Interviewer: The target is a GTPase from Haloferacales: MLLTDTVGFISDLPHWLVESFQSTLDSVYHADLVLLVVDASEPIKEMREKLVTSHDTLRDRNEAPLLTVFNKTDLIDDAELDEKRAALSGIAPNPIAVSGKTGDSVDQLRERVEAELPDWETERLVVPMADETMSLVSWVHDHAYVDTESYGSEQVILEFEARPAIIEQARARAADLTPVESA

The starting nanobody, numbered sequentially along its chain, is: QVQLVESGGGLVQAGDSLRLSCAASGRGFRHHNYGWFRQALGKEREFVAVIGRLFGTTYYTDSVKGRFTISRDNAKNTVYLQMNSLKPEDTAVYYCARLRRIGAGSIPNPSNVDYWGQGTQVTVSS

In silico complex, binder last:
């Protein structure tokens, strides 16, 4: 099952951001990056509460990197923005400032998103043939692009492409397989 | 395993246009960044253009900006390089490449490349 839409998850999601990411996300397998979008024109107290709420909402679901988007920066001056970024730095990872009114901000955000997205990597797993091995193989097919699979009498070899977090989960699941010892 | 096959090279005159194509085999084309490098006789292979996997963000070496356009078609697993206003100094073997990343503000180089094509010759006569 494909889970979509953790890009652009936030309380102040602007229309231009939704449009920019929805059509592109249909071409991406999973949400690989989460944007925390906050209105930079609001008082620091309001911004902090929204960021805390966003972190609370994400904590059980999010293994992807976070990019904090300070939106509506055209409504404040640079000194106010600097003060807000400094005050919120502990809960606003990887910050970027944007304004929906300028094309430069949209292009800069797109460039930053492409730079922050994890690369897809190739992984090769060699796992013993055990009762739970086929469950692992099925899980890999559900979460990765399998390039090749080879079934031997004693082992299965999978070569696949996935983001690093999926590869680490596949390795952890493979390590949980109990090999059959020879008598 | 990925194979990249370039086509569309040839001999043209200065001022002409040429369109290169790169067909990618294998799965996952849409999940990767692609670009073009070129190598003139006796020189190092150099970056020409790259296109990102997500938004199609493009980046060009300075000498080709405004003249060359990179594009991609995810439905056909193909990358293109439209080369306009060609100059004799554009003469080179052009290589399609799959790249691990596009760095904002960083110029891609050969160490960023996962897979190379075999190359296609472009010759621009004066």
């Amino acid at each position: 099952m494909l889970l979509t839409d953790t890009v652009g998850f936030i309380s102040d999601l602007p229309h231009w951001l939704v449009e920019s990411f929805q059509s592109t996300l249909d071409s991406v397998y999973h949400a690989d990056l989460v944007l925390l979008v906050v209105d930079a024109s609001e008082p620091i107290k309001e911004m902090r509460e929204k960021l805390v709420t966003s972190h609370d909402t994400l904590r059980d679901r999010n293994e992807a990197p976070l990019l904090t988007v300070f939106n509506k920066t055209d409504l404040i001056d640079d000194a106010e923005l600097d003060e807000k970024r400094a005050a919120l730095s502990g809960i606003a990872p990887n910050p970027i400032a944007v304004s929906g009114k300028t094309g430069d901000s949209v292009d800069q955000l797109r460039e930053r998103v492409e730079a922050e997205l994890p690369d897809w990597e190739t992984e090769r797993l060699v796992v013993p043939m055990a009762d739970e091995t086929m469950s692992l193989v099925s899980w890999v097919h559900d979460h990765a692009y399998v390039d090749t699979e080879s079934y031997g009498s004693e082992q299965v070899i999978l070569e696949f492409e996935a983001r690093p977090a999926i590869i680490e989960q596949a390795r952890a699941r493979a390590a949980d397989l109990t090999p059959v010892e020879s008598a | 395993q990925v194979q990249l096959v370039e086509s569309g090279g040839g001999l043209v005159q200065a001022g002409d246009s040429l369109r290169l194509s790169c067909a990618a085999s294998g799965r996952g084309f849409r999940h990767h960044n692609y670009g073009w490098f070129r190598q003139a006789l006796g020189k190092e292979r150099e970056f020409v253009a790259v296109i990102g996997r997500l938004f199609g963000t493009t980046y060009y070496t300075d000498s080709v900006k405004g003249r060359f356009t990179i594009s991609r078609d995810n439905a056909k697993n193909t990358v293109y390089l439209q080369m306009n206003s060609l100059k004799p100094e554009d003469t080179a073997v052009y290589y399609c490449a799959r790249l691990r990343r596009i760095g904002a503000g960083s110029i891609p180089n050969p160490s960023n490349v996962d897979y190379w094509g075999q190359g296609t010759q472009v010759t621009v006569s004066s």

Designer: Every structure and binding outcome here comes from computation, not experiment.

Interviewer: The first design puts methionine in place of the binder's Gly52, asparagine in place of Arg98 and glutamate in place of Arg100. What happens?

Designer: Gly52 grazes target Glu114, Arg98 has no stable contact, and Arg100 forms a salt bridge with target Glu121. Predicted affinity falls, and no reliable pose emerges. Reversing a charge beside an acidic patch may contribute.

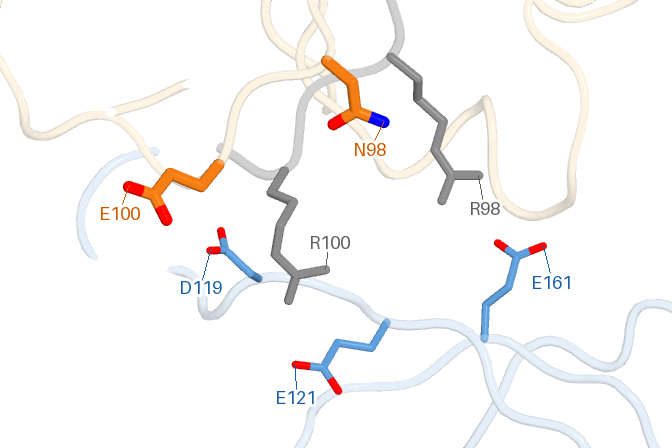
Glutamate at 100 and asparagine at 98 with target Asp119, Glu121 and Glu161; close-ups show old side chains gray, new ones orange and target residues blue. Dashes in these pictures mark polar contacts in a single prediction; the discussion ignores those that don't recur across predictions.

Interviewer: What about asparagine in place of both Gly52 and Arg101, with proline in place of Ala104?

Designer: The old residues only brush target Glu114, Asp119 and Ala115, respectively. Predicted affinity rises, making this the parent sequence. Asn52 rests against Glu114, Pro104 against Ala115, and Asn101 hydrogen-bonds to the target backbone at Glu114 and Leu117. Small amides suit exposed backbone, though the credit is shared.

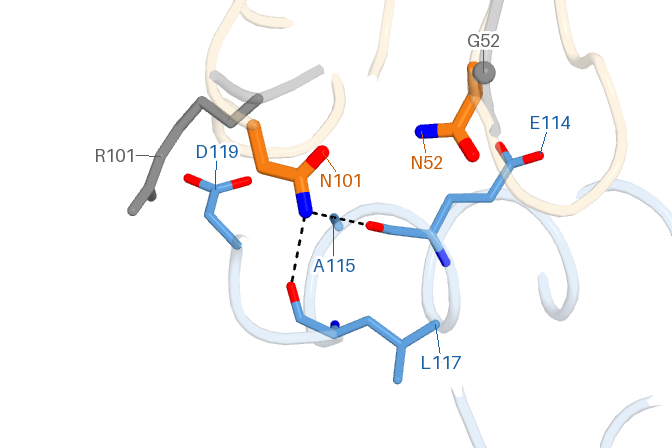
Asparagines at 52 and 101 with target Glu114, Ala115, Leu117 and Asp119.

Interviewer: And alanine in place of Gly28, valine in place of Leu54 and asparagine in place of Phe55?

Designer: Gly28 skims target Tyr145. In CDR2, Leu54 contacts target Thr24, Glu114 and Leu117, while Phe55 lies against target Phe21, Arg110, Val113 and Glu114. The design is predicted to bind far more weakly, with no dependable placement. Shrinking both hydrophobic side chains probably uncovers that patch.

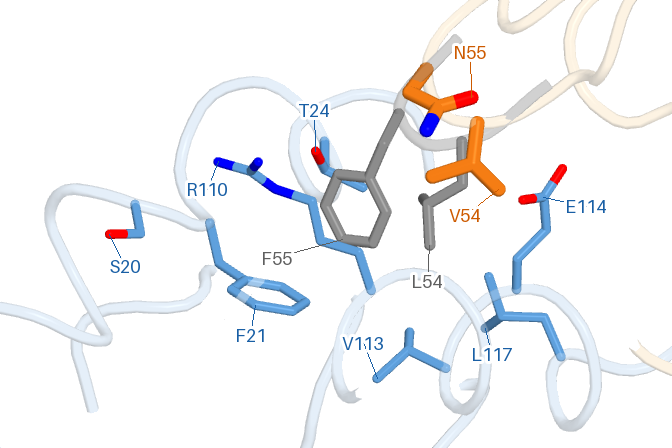
Valine at 54 and asparagine at 55 with target Phe21, Thr24, Val113 and Leu117.

Interviewer: How about tyrosine in place of His32, arginine in place of Asn52 and proline in place of Asn101?

Designer: His32 lightly touches target Trp120, Asn52 sits on target Glu114, and Asn101 bonds to target Glu114, Leu117 and Asp119. Predicted affinity decreases sharply, leaving the pose uncertain. Proline has neither a side-chain amide nor a backbone NH for hydrogen bonding, which is one possible cause.

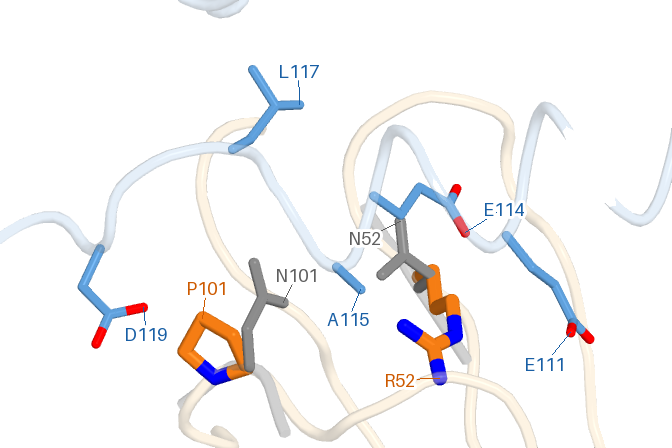
Proline at 101 and arginine at 52 with target Glu114, Leu117 and Asp119.

Interviewer: What follows from methionine in place of Arg53 and arginine in place of Gly56?

Designer: Arg53 pairs with target Asp119 and bonds to the backbone of target Pro118; Gly56 just reaches target Glu114. The pair is predicted to impair binding severely, and no convincing complex forms. Methionine cannot make the salt bridge, and arginine may crowd the loop.

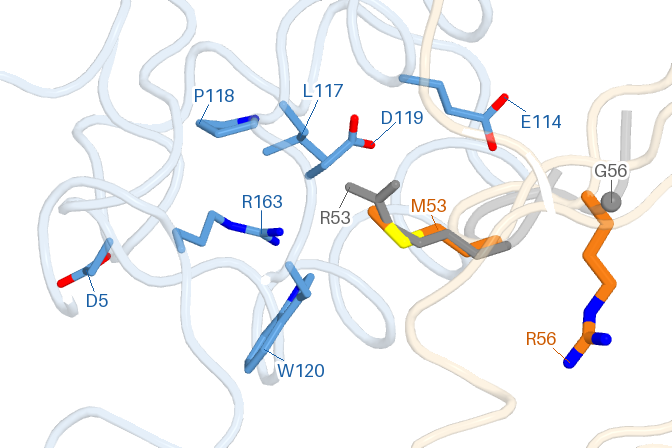
Methionine at 53 and arginine at 56 with target Glu114, Pro118 and Asp119.

Interviewer: And asparagine in place of His31, tyrosine in place of Arg98 and histidine in place of Arg100?

Designer: In CDR1, His31 meets target Thr4, Trp120 and Tyr145, hydrogen-bonding to the last. Arg98 has no lasting partner, and Arg100 now only grazes target Asp119. This design ranks far lower, with its position unresolved. Losing the histidine ring beside the target's aromatics is a plausible reason.

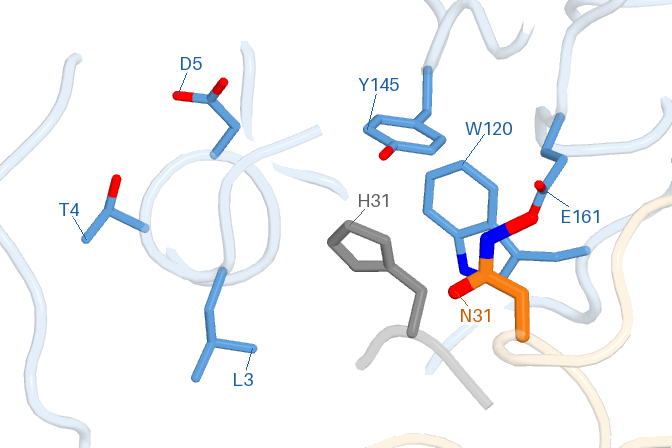
Asparagine at 31 with target Thr4, Trp120 and Tyr145.

Interviewer: Suppose we have alanine in place of Gly28, glycine in place of Asn52 and arginine in place of Asn101?

Designer: Gly28 is at the edge of target Tyr145, and the asparagines hold the target stretch from Glu114 to Asp119. Predicted affinity is essentially unchanged, so the parent sequence stays. Ala28 meets target Tyr145 and Glu161, Gly52 largely lets go of Glu114, and Arg101 bonds to the target backbone at Glu116 and Leu117. Gains and losses may cancel.

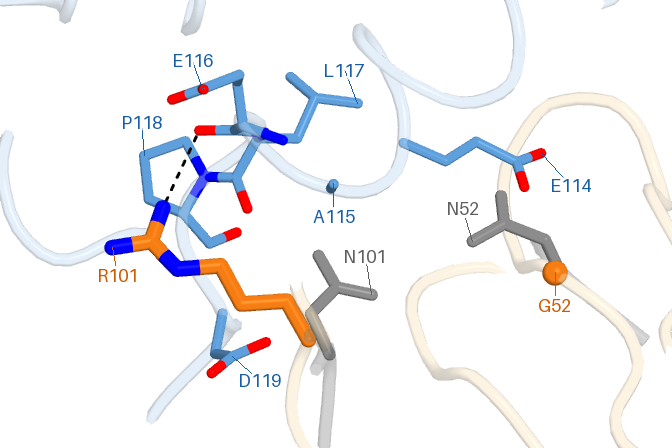
Arginine at 101 and glycine at 52 with target Glu114, Glu116, Leu117 and Asp119.

Interviewer: What about proline in place of Gly28, leucine in place of Phe55 and serine in place of Asn101?

Designer: Gly28 skims target Tyr145, Phe55 covers target Phe21 and Val113, and Asn101 bonds to target backbone. Predicted affinity falls steeply, without a trustworthy pose. Leucine may not fill the ring's space, but either other change could be responsible.

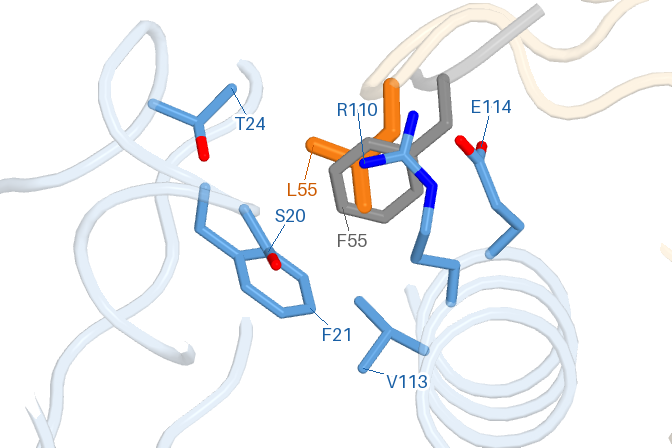
Leucine at 55 with target Phe21, Arg110, Val113 and Glu114.

Interviewer: And alanine in place of Gly28 alone?

Designer: The glycine makes only glancing contact with target Tyr145. This change is predicted to improve binding and joins the parent sequence. Ala28 settles against target Tyr145 and Glu161, while binder His31 gains hydrogen bonds to target Asp5 and the Leu3 backbone. The methyl probably fills a gap and steadies CDR1.

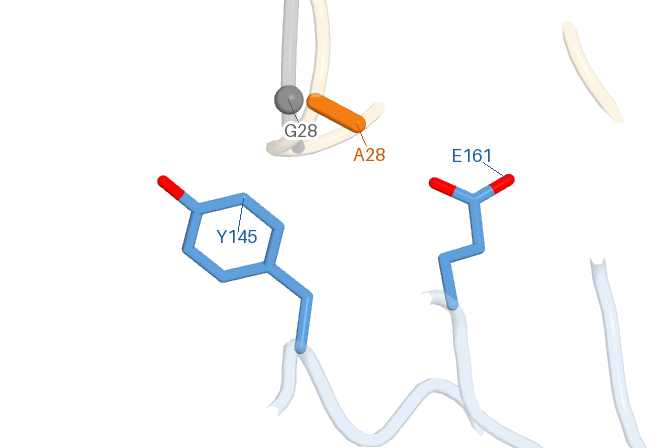
Alanine at 28 with target Tyr145 and Glu161.

Interviewer: How does serine in place of Gly26 fare with lysine in place of Arg53?

Designer: Gly26 has no persistent contact; Arg53 pairs with target Asp119 and bonds to the target backbone at Leu117 and Pro118. The design ranks lower. Lys53 keeps the salt bridge and Ser26 bonds to target Glu161, but Lys53 misses the Leu117 bond and binder His31 loses its bonds to target Leu3 and Asp5. A shift in CDR1 may be the cost.

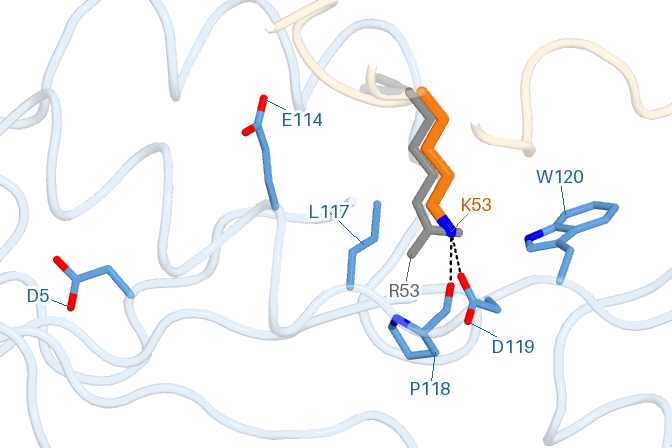
Lysine at 53 with target Leu117, Pro118 and Asp119.

Interviewer: And tyrosine in place of Asn52?

Designer: Asn52 now both touches and hydrogen-bonds to target Glu114. Predicted affinity decreases. Tyrosine keeps the contact but loses the bond, suggesting that a compact amide fits this glutamate better than a bulky ring.

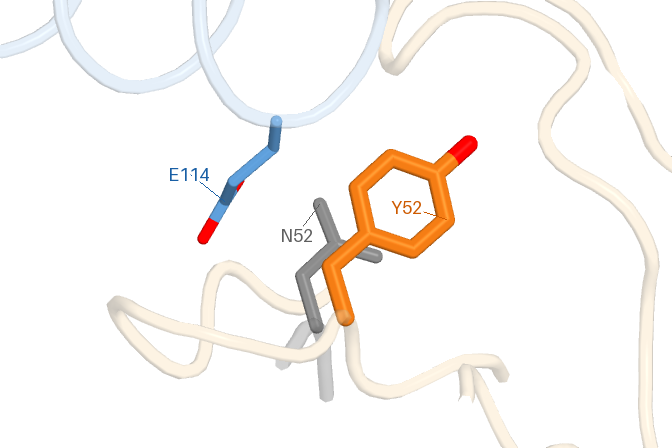
Tyrosine at 52 with target Glu114.

Interviewer: What about lysine in place of Phe55?

Designer: The ring lies among target Phe21, Arg110, Val113 and Glu114. This design is predicted to bind much more weakly and finds no reliable pose. The single change isolates the position: a flexible, charged chain seems a poor substitute on this partly hydrophobic surface.

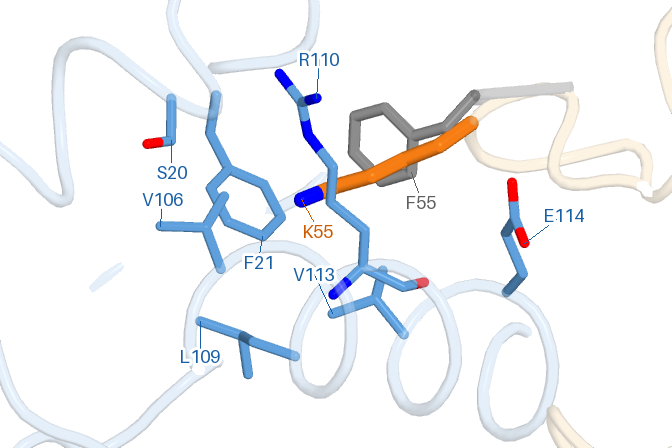
Lysine at 55, laid onto the earlier design's pose, with target Phe21, Arg110, Val113 and Glu114.

Interviewer: And lysine in place of Arg53 with methionine in place of Leu54?

Designer: Arg53 holds target Leu117, Pro118 and Asp119, while Leu54 now rests only on target Thr24. The design is predicted to bind more tightly and becomes the parent sequence. Lys53 retains the salt bridge, and Met54 spans target Val7, Thr24 and Leu117. Methionine's longer reach likely helps, though neither change appears alone.

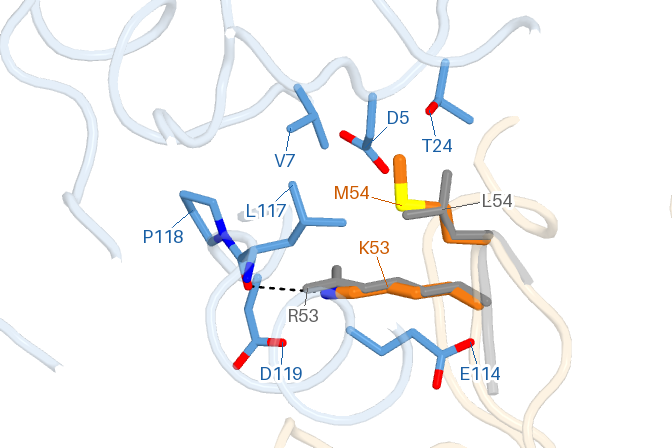
Lysine at 53 and methionine at 54 with target Val7, Thr24, Leu117 and Asp119.

Interviewer: What comes of alanine in place of Met54 and valine in place of Ser106?

Designer: Met54 covers target Val7, Thr24 and Leu117; Ser106 in CDR3 has no regular partner. Predicted affinity falls. Val106 finds no partner either, and Ala54 meets only target Glu114, apparently too short for the hydrophobic patch.

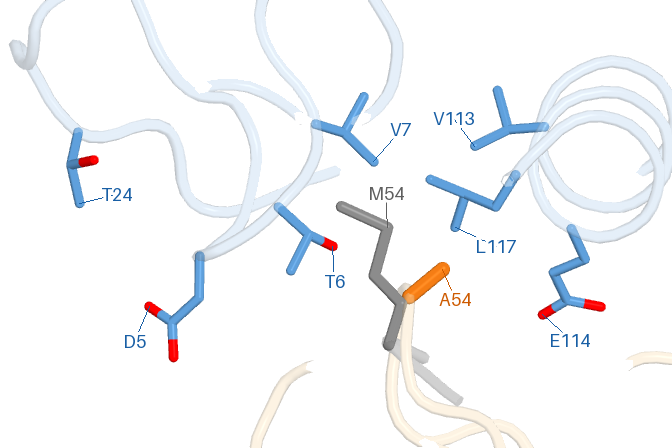
Alanine at 54 with target Val7, Thr24, Glu114 and Leu117.

Interviewer: And serine in place of Gly26, alanine in place of Met54 and arginine in place of Tyr115?

Designer: Of these, only Met54 steadily engages the target, at Val7, Thr24 and Leu117. The design ranks lower. Ser26 bonds to target Glu161 and Arg115 brushes target Thr122, but Ala54 again leaves the patch and binder His31 loses its bonds to target Leu3 and Asp5. The new contacts evidently do not compensate.

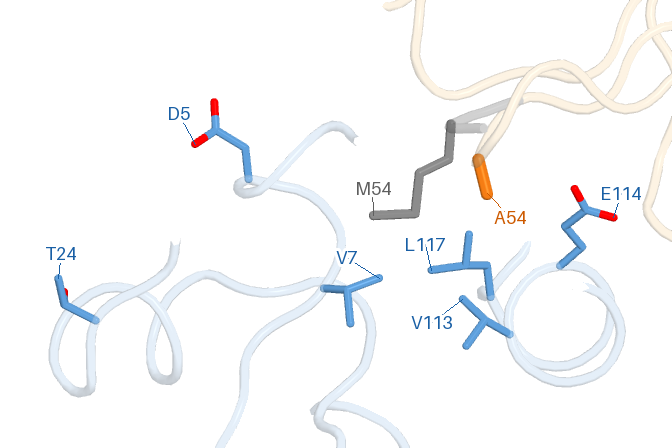
Alanine at 54 with target Val7, Thr24 and Leu117.

Interviewer: Which design is best overall?

Designer: The one carrying Ala28, Asn52, Lys53, Met54, Asn101 and Pro104. Its predicted affinity is far above the start's, with moderate confidence in the interface: QVQLVESGGGLVQAGDSLRLSCAASGRAFRHHNYGWFRQALGKEREFVAVINKMFGTTYYTDSVKGRFTISRDNAKNTVYLQMNSLKPEDTAVYYCARLRNIGPGSIPNPSNVDYWGQGTQVTVSS

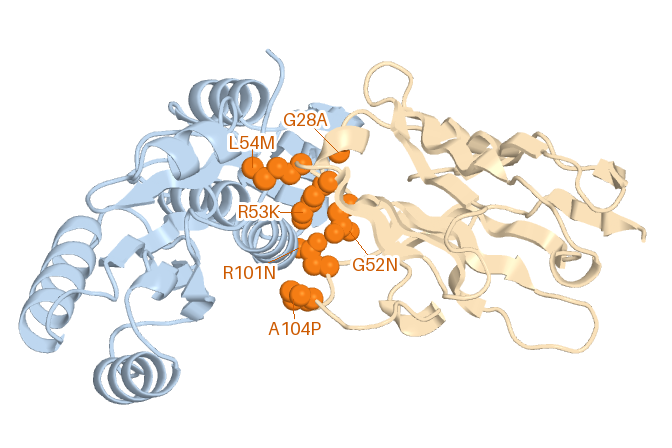
The final complex, target pale blue and binder pale orange, with side chains that differ from the start as orange spheres.

Interviewer: What does this target want from a binder?

Designer: The predictions favor a hydrophobic core in CDR2: phenylalanine at 55 against target Phe21 and Val113, and a long nonpolar chain at 54 reaching target Val7 and Leu117. Around it, they favor a positive charge at 53 for target Asp119, a small amide at 52 for target Glu114, and a hydrogen-bond donor at 101 for the target backbone, with Pro104 on target Ala115. In CDR1, they favor alanine at 28 beside target Tyr145 and histidine at 31 between target Asp5 and Trp120.

They argue against lysine at 55 and tyrosine at 52. Less certainly, since those changes come in groups, they disfavor shortening 54, removing the charge at 53, or adding peripheral contacts at the expense of His31's bonds.